# Tuning a minibinder against Q9ZU90

The binder covered a largely helical surface near the N-terminus of its target, the protein with UniProt accession Q9ZU90. Valine, leucine, methionine and aromatic side chains formed a hydrophobic patch there, with serines and charged residues within and around it.

Target sequence: MKTELEEEEEEEWRSVHEVLLIVLPYLHSLFELLSMIRVSRSLRDAIRDETALWTKLVIEPPLSSRLTDDILSEFSSKSAGKLKTLILRQCLMVTNKGLRRVVDANPLITKIIVPGCSGLTPEGIMECVESLSKNNHKLETLHINGVNGFTKQHLSALYTYLSSEGTIDLEVCPKCDEVRMIPSCSRESCNQKQRKCRGCWLCIPRCAECAVCLVGSDTESQEAACGNDDVLCLECWLVLPKCRFCNKPYCTNHSSRRHEIAITDAASRPSFECEACYYRAGTNPYEVDYQI

Starting design, a minibinder of 100 residues: TDQERINDYMQEANELQDEGNYELALLMFFLAIFISREHNDKTMVAQIYNRLATLFSQMGNHELAIWWYRFALDVATELGDQETIQDVRDELERIKSQHE

The predicted pose of the binder on its target:
């Protein structure tokens, strides 16, 4: 007869395994997998034995800051050569050699997404994409924004290796003739034709919030609190919360820089102070200093 | 009904966590996250990240707890949710003071 402890362990294992099978298709990143293996030996062993988990490898902050070529090779090897999607966000320590090693071991890769991996070069990317094409395999997605030095010749050559519907997140800017990311404009008039506003961030002034172009139809742009000459369209400026003192808003992406001001009256609207106004008036004594 | 599923998973996870069944609690929290992400419910995602952080803190894994709190802080900051931001900062400071 099984002991009461053995029966409890068997039931717990079956419940955990059943739920894990439901969770597996939804795992997004390596950090999620590594968090699970630190919970129990049961989860570690189940994850280690499940090769299907490793057809997609997603490494992003916080792990990206610690990812070396050798560590990348270790994790990619768990796919047993069946890796299809490789996503490395801001992996500054990964080099051309490290990427090439993964690509050479995984001939089925269809998506390479490496934004902000500044240790990579156009030549390193070209070599990886050429290696993948050897077996009549076609890459479907190549996102390389943040890798410096792409030329028109690089971009043209890359497209010869992609599938007919393959995408690259860089284009030749029609205004400056440089290879850049070109944002979409949501203005209806531009959507229909897009000839005049099609250009990179350097060539086309755009709203920092919604990316609509600020040319032709707008005589003035609105100043944002974000700095670096960021500007807003009138529509976004009108709806974004404003600094109490300078009347400039942050875009949504920079809203964390707001210094909230306590509400002293229930009828008062919430308000904040931007960084520029805050530091011009002096240091806030209540702000937590997290230096160690 | 997806909102009901999120609430059921969160309640079950909290109960399992209180019982010390961290394996199933973690998995239930992940089921709630996946539904919340599908519906772009960032408020719920931040709450679940905070719950994951407390789970790892209860397990004594303070390094993972700190990282899950930072994920919660990132999302709460994007939302401008000052109450959640302050709650997470208070928890981070409590962890640091216990291990200095």
């Amino acid at each position: 007869m099984k002991t009461e402890l053995e029966e409890e362990e068997e039931e717990e294992w079956r419940s955990v395994h059943e739920v894990l099978l439901i969770v597996l298709p939804y795992l997004h990143s390596l950090f999620e997998l590594l968090s699970m293996i630190r919970v129990s030996r049961s989860l570690r062993d189940a994850i280690r034995d499940e090769t299907a988990l490793w057809t997609k490898l997603v490494i992003e902050p916080p792990l990206s800051s610690r990812l070396t070529d050798d560590i990348l090779s270790e994790f990619s090897s768990k796919s047993a050569g069946k890796l299809k999607t490789l996503i490395l966000r801001q992996c500054l320590m990964v080099t051309n050699k490290g990427l090439r090693r993964v690509v050479d071991a995984n001939p089925l890769i269809t998506k390479i997404i490496v934004p902000g991996c500044s240790g990579l070069t156009p030549e390193g990317i070209m070599e990886c994409v050429e290696s993948l094409s050897k077996n009549n395999h076609k890459l479907e997605t190549l996102h390389i924004n943040g890798v410096n030095g792409f030329t028109k010749q690089h971009l043209s050559a890359l497209y010869t290796y992609l599938s007919s519907e393959g995408t690259i997140d860089l284009e030749v800017c029609p205004k400056c003739d440089e290879v850049r990311m070109i944002p979409s404009c949501s203005r209806e008039s531009c959507n229909q034709k897009q000839r005049k506003c099609r250009g990179c961030w350097l060539c086309i002034p755009r709203c920092a919030e919604c990316a609509v172009c600020l040319v032709g139809s707008d005589t003035e742009s609105q100043e944002a609190a974000c700095g670096n000459d960021d500007v807003l369209c009138l529509e976004c400026w009108l709806v974004l919360p404003k600094c109490r003192f300078c009347n400039k808003p942050y875009c949504t992406n920079h809203s964390s820089r707001r210094h909230e001001i306590a509400i002293t009256d229930a009828a008062s609207r919430p308000s904040f102070e931007c960084e520029a106004c805050y530091y011009r008036a002096g240091t806030n004594p209540y702000e937590v200093d997290y230096q160690i | 009904t997806d909102q009901e599923r999120i609430n059921d998973y969160m309640q079950e996870a909290n109960e399992l966590q209180d019982e010390g069944n961290y394996e199933l609690a973690l998995l239930m929290f992940f089921l709630a996250i996946f539904i919340s992400r599908e519906h772009n419910d960032k408020t719920m995602v931040a709450q679940i990240y905070n719950r994951l952080a407390t789970l790892f803190s209860q397990m004594g894994n303070h390094e993972l707890a700190i990282w899950w709190y930072r994920f919660a802080l990132d999302v709460a900051t994007e939302l401008g949710d000052q109450e959640t931001i302050q709650d997470v900062r208070d928890e981070l400071e409590r962890i640091k003071s216990q291990h200095e």

In the starting complex, binder helix 2 laid L24, L27, M28, L31 and F34 along the target stretch from V16 to L27, while binder R37 formed a salt bridge with target E32. Binder helix 3 reached target V39 through F56 and M59. On binder helix 4, L64, W67, W68 and F71 gathered around target F31.

All structures here, and every gain, loss or lack of change in binding, were computational estimates rather than measurements. Each design was made from the best one so far, called the baseline, and compared with it. Mutations always refer to the binder.

## Design 1: L26V

With L26V, in helix 2, the binder was predicted to bind more tightly than the starting design. Leucine had rested against target M36 and V39, and valine kept the same partners. Valine is shorter and branches nearer the backbone, so it may have fitted this hydrophobic spot more comfortably, although the unchanged contacts could not confirm that. L26V was carried forward.

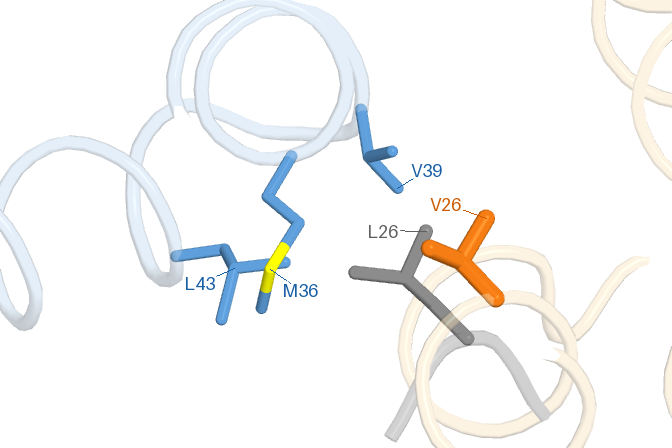
L26V beside target M36, V39 and L43, with the old side chain in gray, the new one in orange and target residues in blue. These views use one predicted model apiece and draw its polar contacts as dashes; a bond that most other predictions lack is treated as absent in the text.

## Design 2: L79Y

L79Y, in helix 4, left predicted binding about the same. The leucine had only grazed target P270, and tyrosine found no lasting partner. A large ring generally adds little unless it has a surface to lie against. The baseline kept L79.

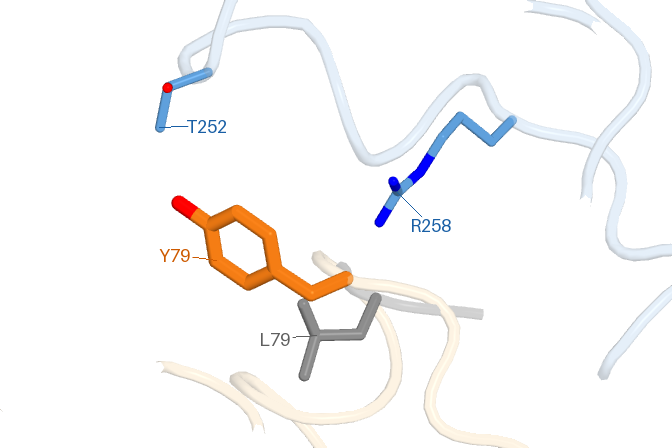
L79Y near target T252 and R258, with the old binder overlaid on the new pose.

## Design 3: E38Y

The helix 2 mutation E38Y made no appreciable difference to predicted binding. Neither glutamate nor tyrosine engaged the target consistently. Contacts appeared elsewhere, including binder L27 with target L43 and binder R37 with target H28, but brought no net benefit. The mutation was dropped.

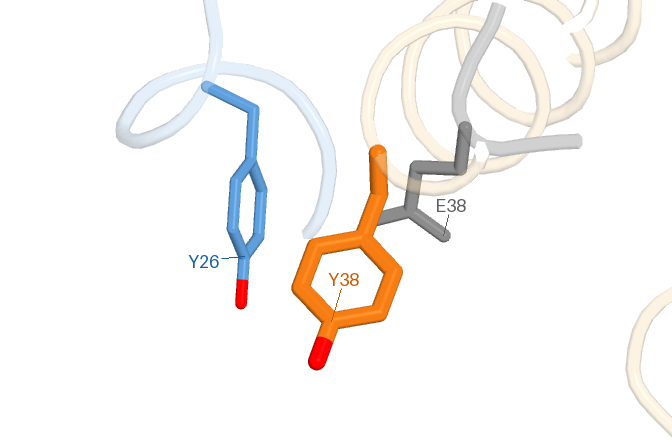
E38Y shown with target Y26.

## Design 4: F71W

The design carrying F71W, in helix 4, was predicted to bind slightly more tightly. Tryptophan lay against target F31 and P62, just as phenylalanine had, and binder E23 picked up a contact with target V16. Phenyl and proline rings both offer good surfaces for nonpolar packing, but with the local partners unchanged, the source of the small gain was unclear. W71 entered the baseline.

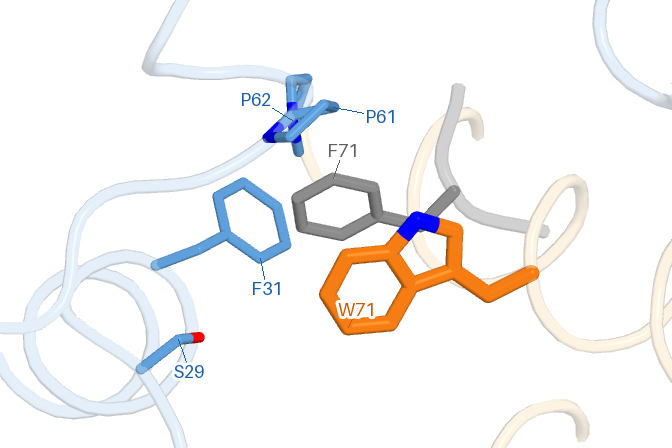
F71W next to target S29, F31, P61 and P62.

## Design 5: W71Y

After W71Y, the binder was predicted to bind about as tightly as the baseline. Tyrosine preserved the packing against target F31 and P62, reached target P61 and formed a hydrogen bond to its backbone. Helix 2 also traded contacts, with binder L27 gaining target L43 and losing target V23.

A new hydrogen bond need not help, because both partners must first give up their bonds to water. That cost may have offset the benefit here. W71 stayed.

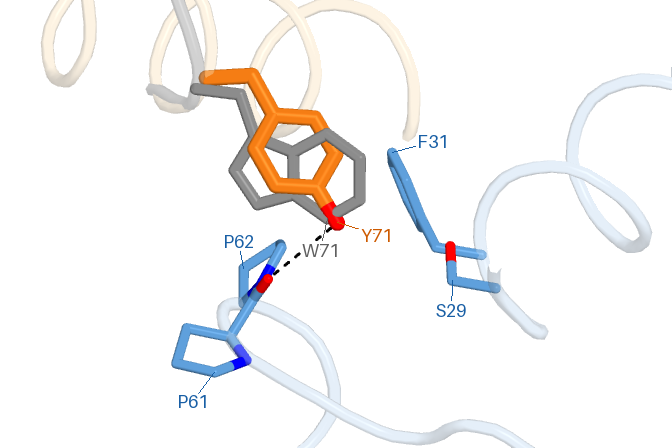
W71Y among target S29, F31, P61 and P62, with the old binder superimposed on the new pose.

## Design 6: R70L and W71F

Combining R70L and W71F in helix 4 gave a design predicted to bind more weakly. Binder R70 had lacked a stable partner, whereas leucine reached target Y290. The restored phenylalanine still met target F31 and P62. The binder also shifted, bringing its E63 against target Q291 and its I66 against target V288.

These contacts near the target's C-terminus may have come at the expense of the overall fit, but the effects of the two mutations could not be separated. Neither was kept.

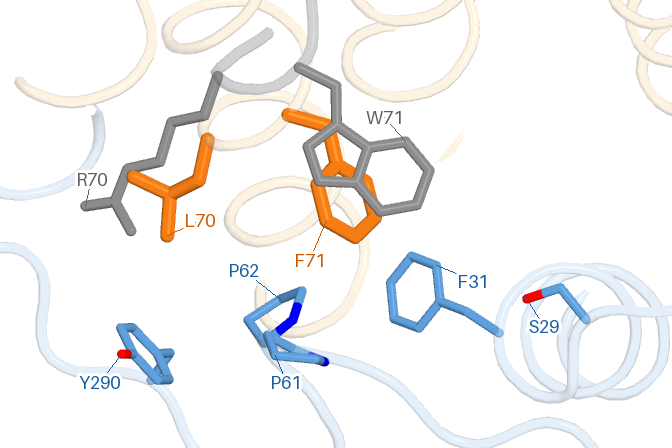
W71F and R70L with target S29, F31, P61, P62 and Y290.

## Design 7: L16Q, L64F and W67Y

With L16Q, L64F and W67Y together, the binder was predicted to bind slightly more tightly. Position 16, in helix 1, had no regular contact with the target before or after. In helix 4, binder L64 had touched target F31, S35 and R38, and phenylalanine extended that reach to target L34. Binder Y67 retained tryptophan's packing against target F31 and P62, while adding a hydrogen bond to target R66.

Both fuller hydrophobic packing and a polar link at the edge of the patch were plausible contributors. All three mutations joined the baseline.

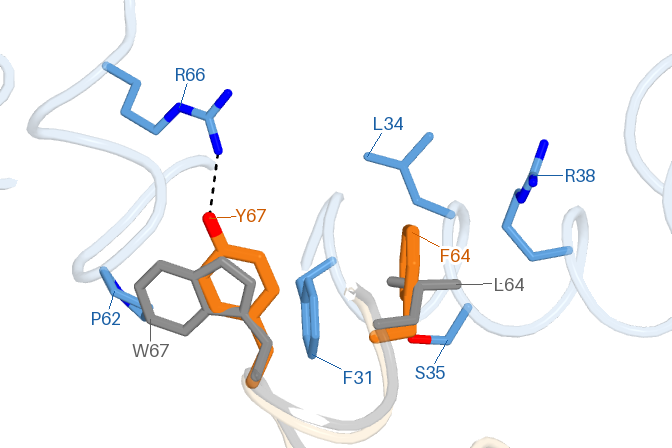
L64F and W67Y facing target F31, L34, S35, R38, P62 and R66.

## Design 8: W68V and R89L

The pair W68V and R89L produced a design predicted to bind far more weakly. Binder W68, in helix 4, had pressed against target F31 and S35 and hydrogen-bonded to that serine. Valine kept only the contact with target F31. Position 89, in helix 5, had no persistent partner in either form. The binder moved, and its F34 lost target V23 and L27.

Tryptophan combines a broad ring with an NH donor, and valine's side chain offers neither. W68V was therefore the likelier cause, although it was not tested alone. Both mutations were discarded.

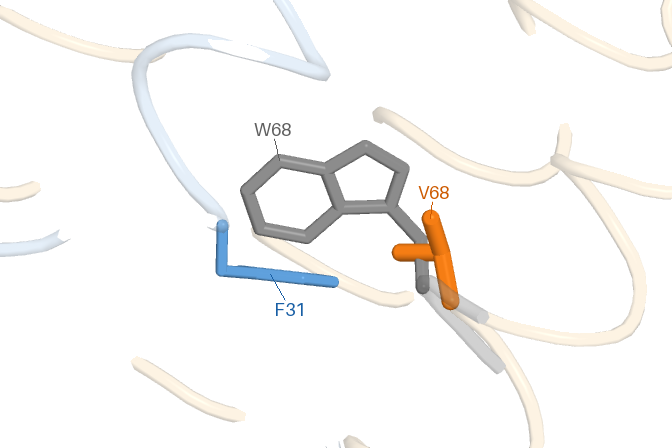
W68V beside target F31, with the old binder laid over the new pose.

## Design 9: Q16L, Y67W and W71F

Restoring three starting residues through Q16L, Y67W and W71F gave a binder predicted to bind slightly more tightly. Position 16 remained out of contact. Binder W67 and F71 both packed against target F31 and P62, the hydrogen bond to target R66 disappeared, and binder W68 gained a contact with target E32. These changes did not clearly explain the gain.

This design became the baseline. It differed from design 1 only by L64F, so the small gains separating them pointed to a benefit from F64 itself.

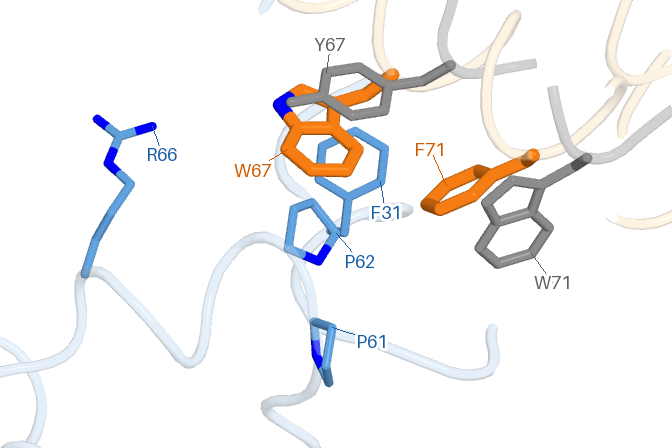
Y67W and W71F alongside target F31, P61, P62 and R66.

## Design 10: F64L and D74Y

When F64L and D74Y were made in helix 4, the binder was predicted to bind more weakly. Leucine at position 64 no longer reached target L34. Tyrosine at position 74 settled against target P61 and P62, where aspartate had made no lasting contact. The pose shifted, and the salt bridge from binder E63 to target R66 was lost.

The result fitted a preference for F64, though the new tyrosine could also have disturbed the fit. The baseline was retained.

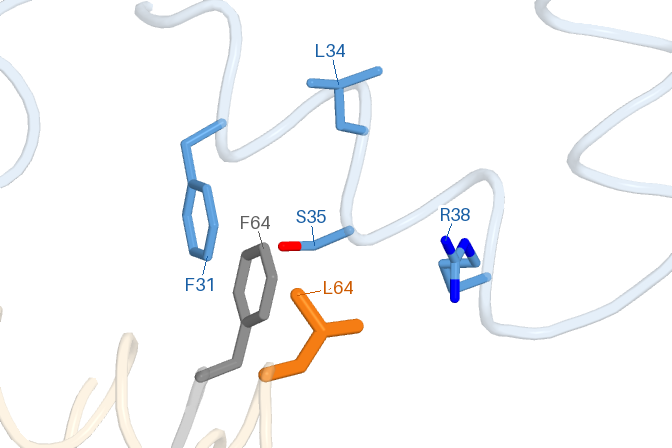
F64L with target F31, L34, S35 and R38.

## Design 11: L24M and M59L

Predicted binding was essentially unchanged by L24M and M59L. In helix 2, binder L24 had touched target V19, and the longer methionine also reached target W13 and V16. Binder Y9, M28 and L31 gained contacts with target W13 too. In helix 3, leucine simply took over methionine's contact with target V39.

Holding a flexible side chain still has a cost, which may have cancelled the added packing. Neither mutation was carried forward from this design.

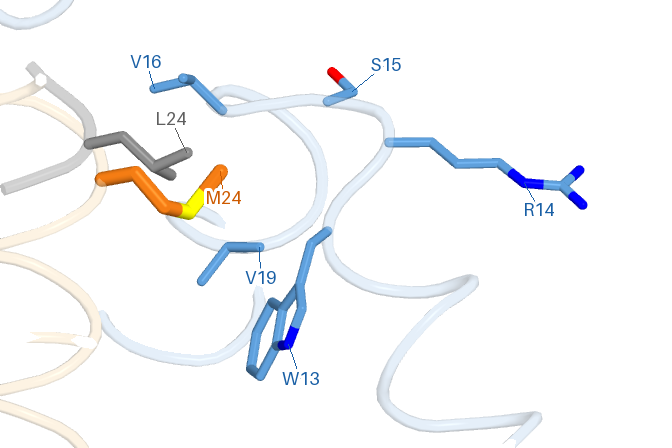
L24M near target W13, R14, S15, V16 and V19.

## Design 12: F30M and F64L

The design with F30M and F64L was predicted to bind more weakly. In helix 2, binder F30 had spanned target L27, E32 and M36, and methionine lost the contact with target L27. Leucine at position 64 again fell short of target L34. Elsewhere, the binder's own L27 came away from target L20 and V23.

Replacing both rings probably left the hydrophobic patch less well covered. F64L had now appeared in two designs with weaker predicted binding, so the share due to F30M was uncertain. Both phenylalanines stayed.

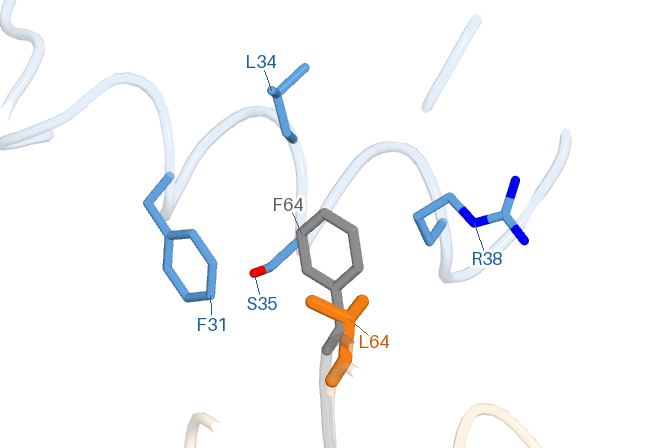
F64L opposite target F31, L34, S35 and R38.

## Design 13: M59L, W67Y and F71L

M59L, W67Y and F71L yielded a binder predicted to bind more tightly. Binder L59 maintained the contact with target V39, and binder L71 those with target F31 and P62. Tyrosine at position 67 kept tryptophan's partners, added target L63 and regained the hydrogen bond to target R66. Binder F56 also reached target R38, while binder W68 lost target E32.

A smaller residue at position 71 may have let Y67, one helical turn away, settle better than it had beside W71. No mutation was isolated, however, so the credit belonged to the combination. All three were carried forward.

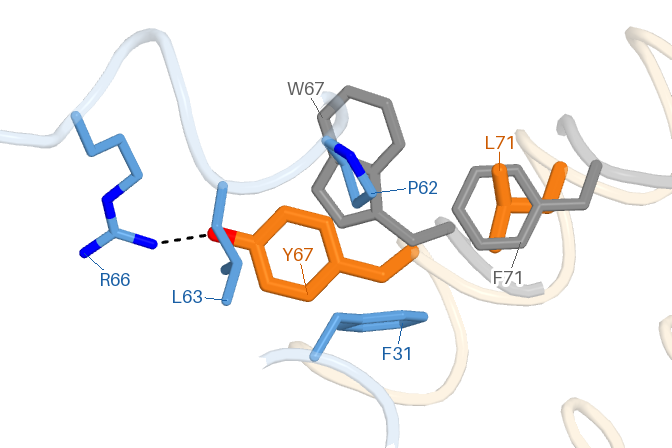
W67Y and F71L with target F31, P62, L63 and R66.

## Design 14: N61E

N61E, in the loop between helices 3 and 4, had little effect on predicted binding. Asparagine had only brushed target R38, whereas glutamate lay against it and formed a salt bridge. Binder F56 lost its contact with that same arginine, amid other small rearrangements.

Salt bridges near solvent often contribute little, because water already stabilizes the separate charges. Here the arginine may also have merely exchanged partners. The baseline kept N61.

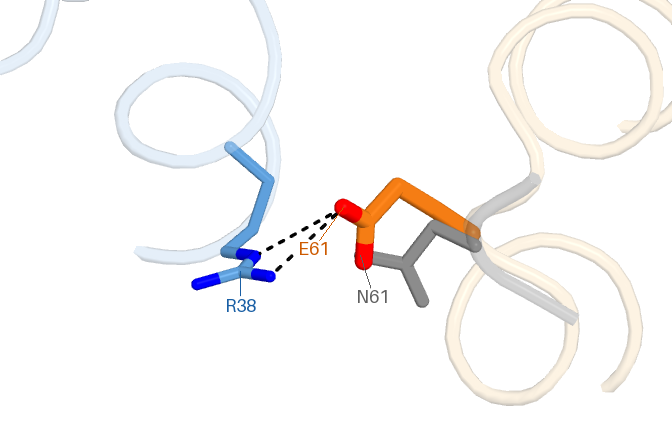
N61E beside target R38.

## Design 15: R5E and T84L

With R5E in helix 1 and T84L in helix 5, the design was predicted to bind much like the baseline. Neither position held a stable contact with the target before or after. Among the changes elsewhere, binder Q82 gained a hydrogen bond to the backbone of target S271, and binder I85 lost target E260. The pair was set aside.

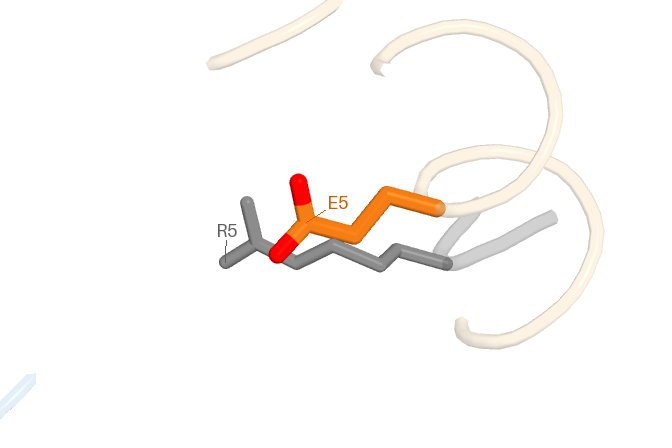
R5E, with no target residue near enough to be drawn.

## Design 16: R5E and K96E

Pairing R5E with K96E, in helix 5, gave a design predicted to bind slightly more tightly. Neither the old nor the new side chains engaged the target, so contacts did not explain the result. Both mutations replaced a positive charge with a negative one, which might have altered long-range electrostatics or the binder's own stability. Both were kept.

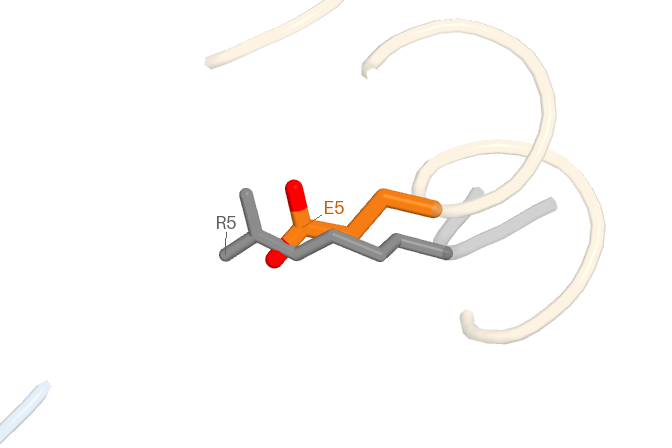
The R5E site, without any target residue close enough to show.

## The final design

Design 16 was the best overall. It carried R5E, L26V, M59L, L64F, W67Y, F71L and K96E, and was predicted to bind far more tightly than the starting design, with a confidently modelled interface.

Final sequence: TDQEEINDYMQEANELQDEGNYELAVLMFFLAIFISREHNDKTMVAQIYNRLATLFSQLGNHEFAIYWYRLALDVATELGDQETIQDVRDELERIESQHE

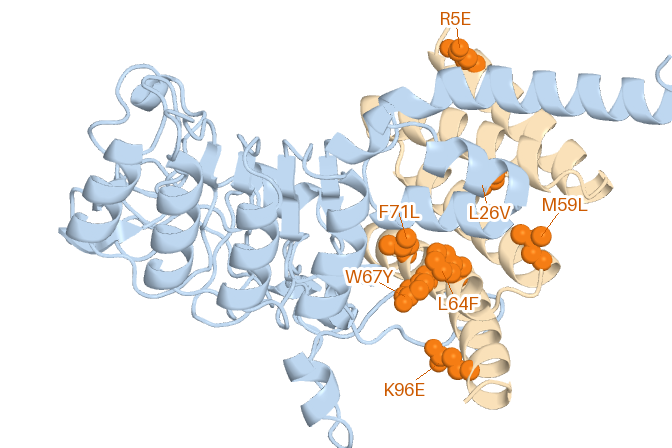
The whole final complex, with the target in pale blue, the binder in pale orange and side chains that differ from the start as orange spheres.

## What this target wants from a binder

The predictions favored a continuous hydrophobic face on binder helix 2. Its L24, L27, M28, L31 and F34 covered the surface around target V16, V19 and V23, while binder F30 lay over target M36. Valine was preferred to leucine at binder position 26, where it joined binder F56 and L59 around target V39.

Around target F31, the favored binder residues were phenylalanine at 64, long enough to reach target L34, and tryptophan at 68, able both to pack and to hydrogen-bond with target S35. Tyrosine at 67 and leucine at 71 did best as part of a combination with L59. Position 71 accepted several largely nonpolar side chains and did not require a ring.

Polar contacts bordered this core, linking binder E23 to target S40, binder R37 to target E32 and binder E63 to target R66. Binder T77, E78, Q82, I85 and R89 met a further patch around target R258 and E260, whose contribution was not isolated.

The predictions argued against shrinking binder F64, W68 and possibly F30, though each such loss came with a second mutation. They also gave little reason to add contacts for their own sake, since an extra hydrogen bond from position 71, a salt bridge from position 61 and wider packing from position 24 all left predicted binding about where it had been.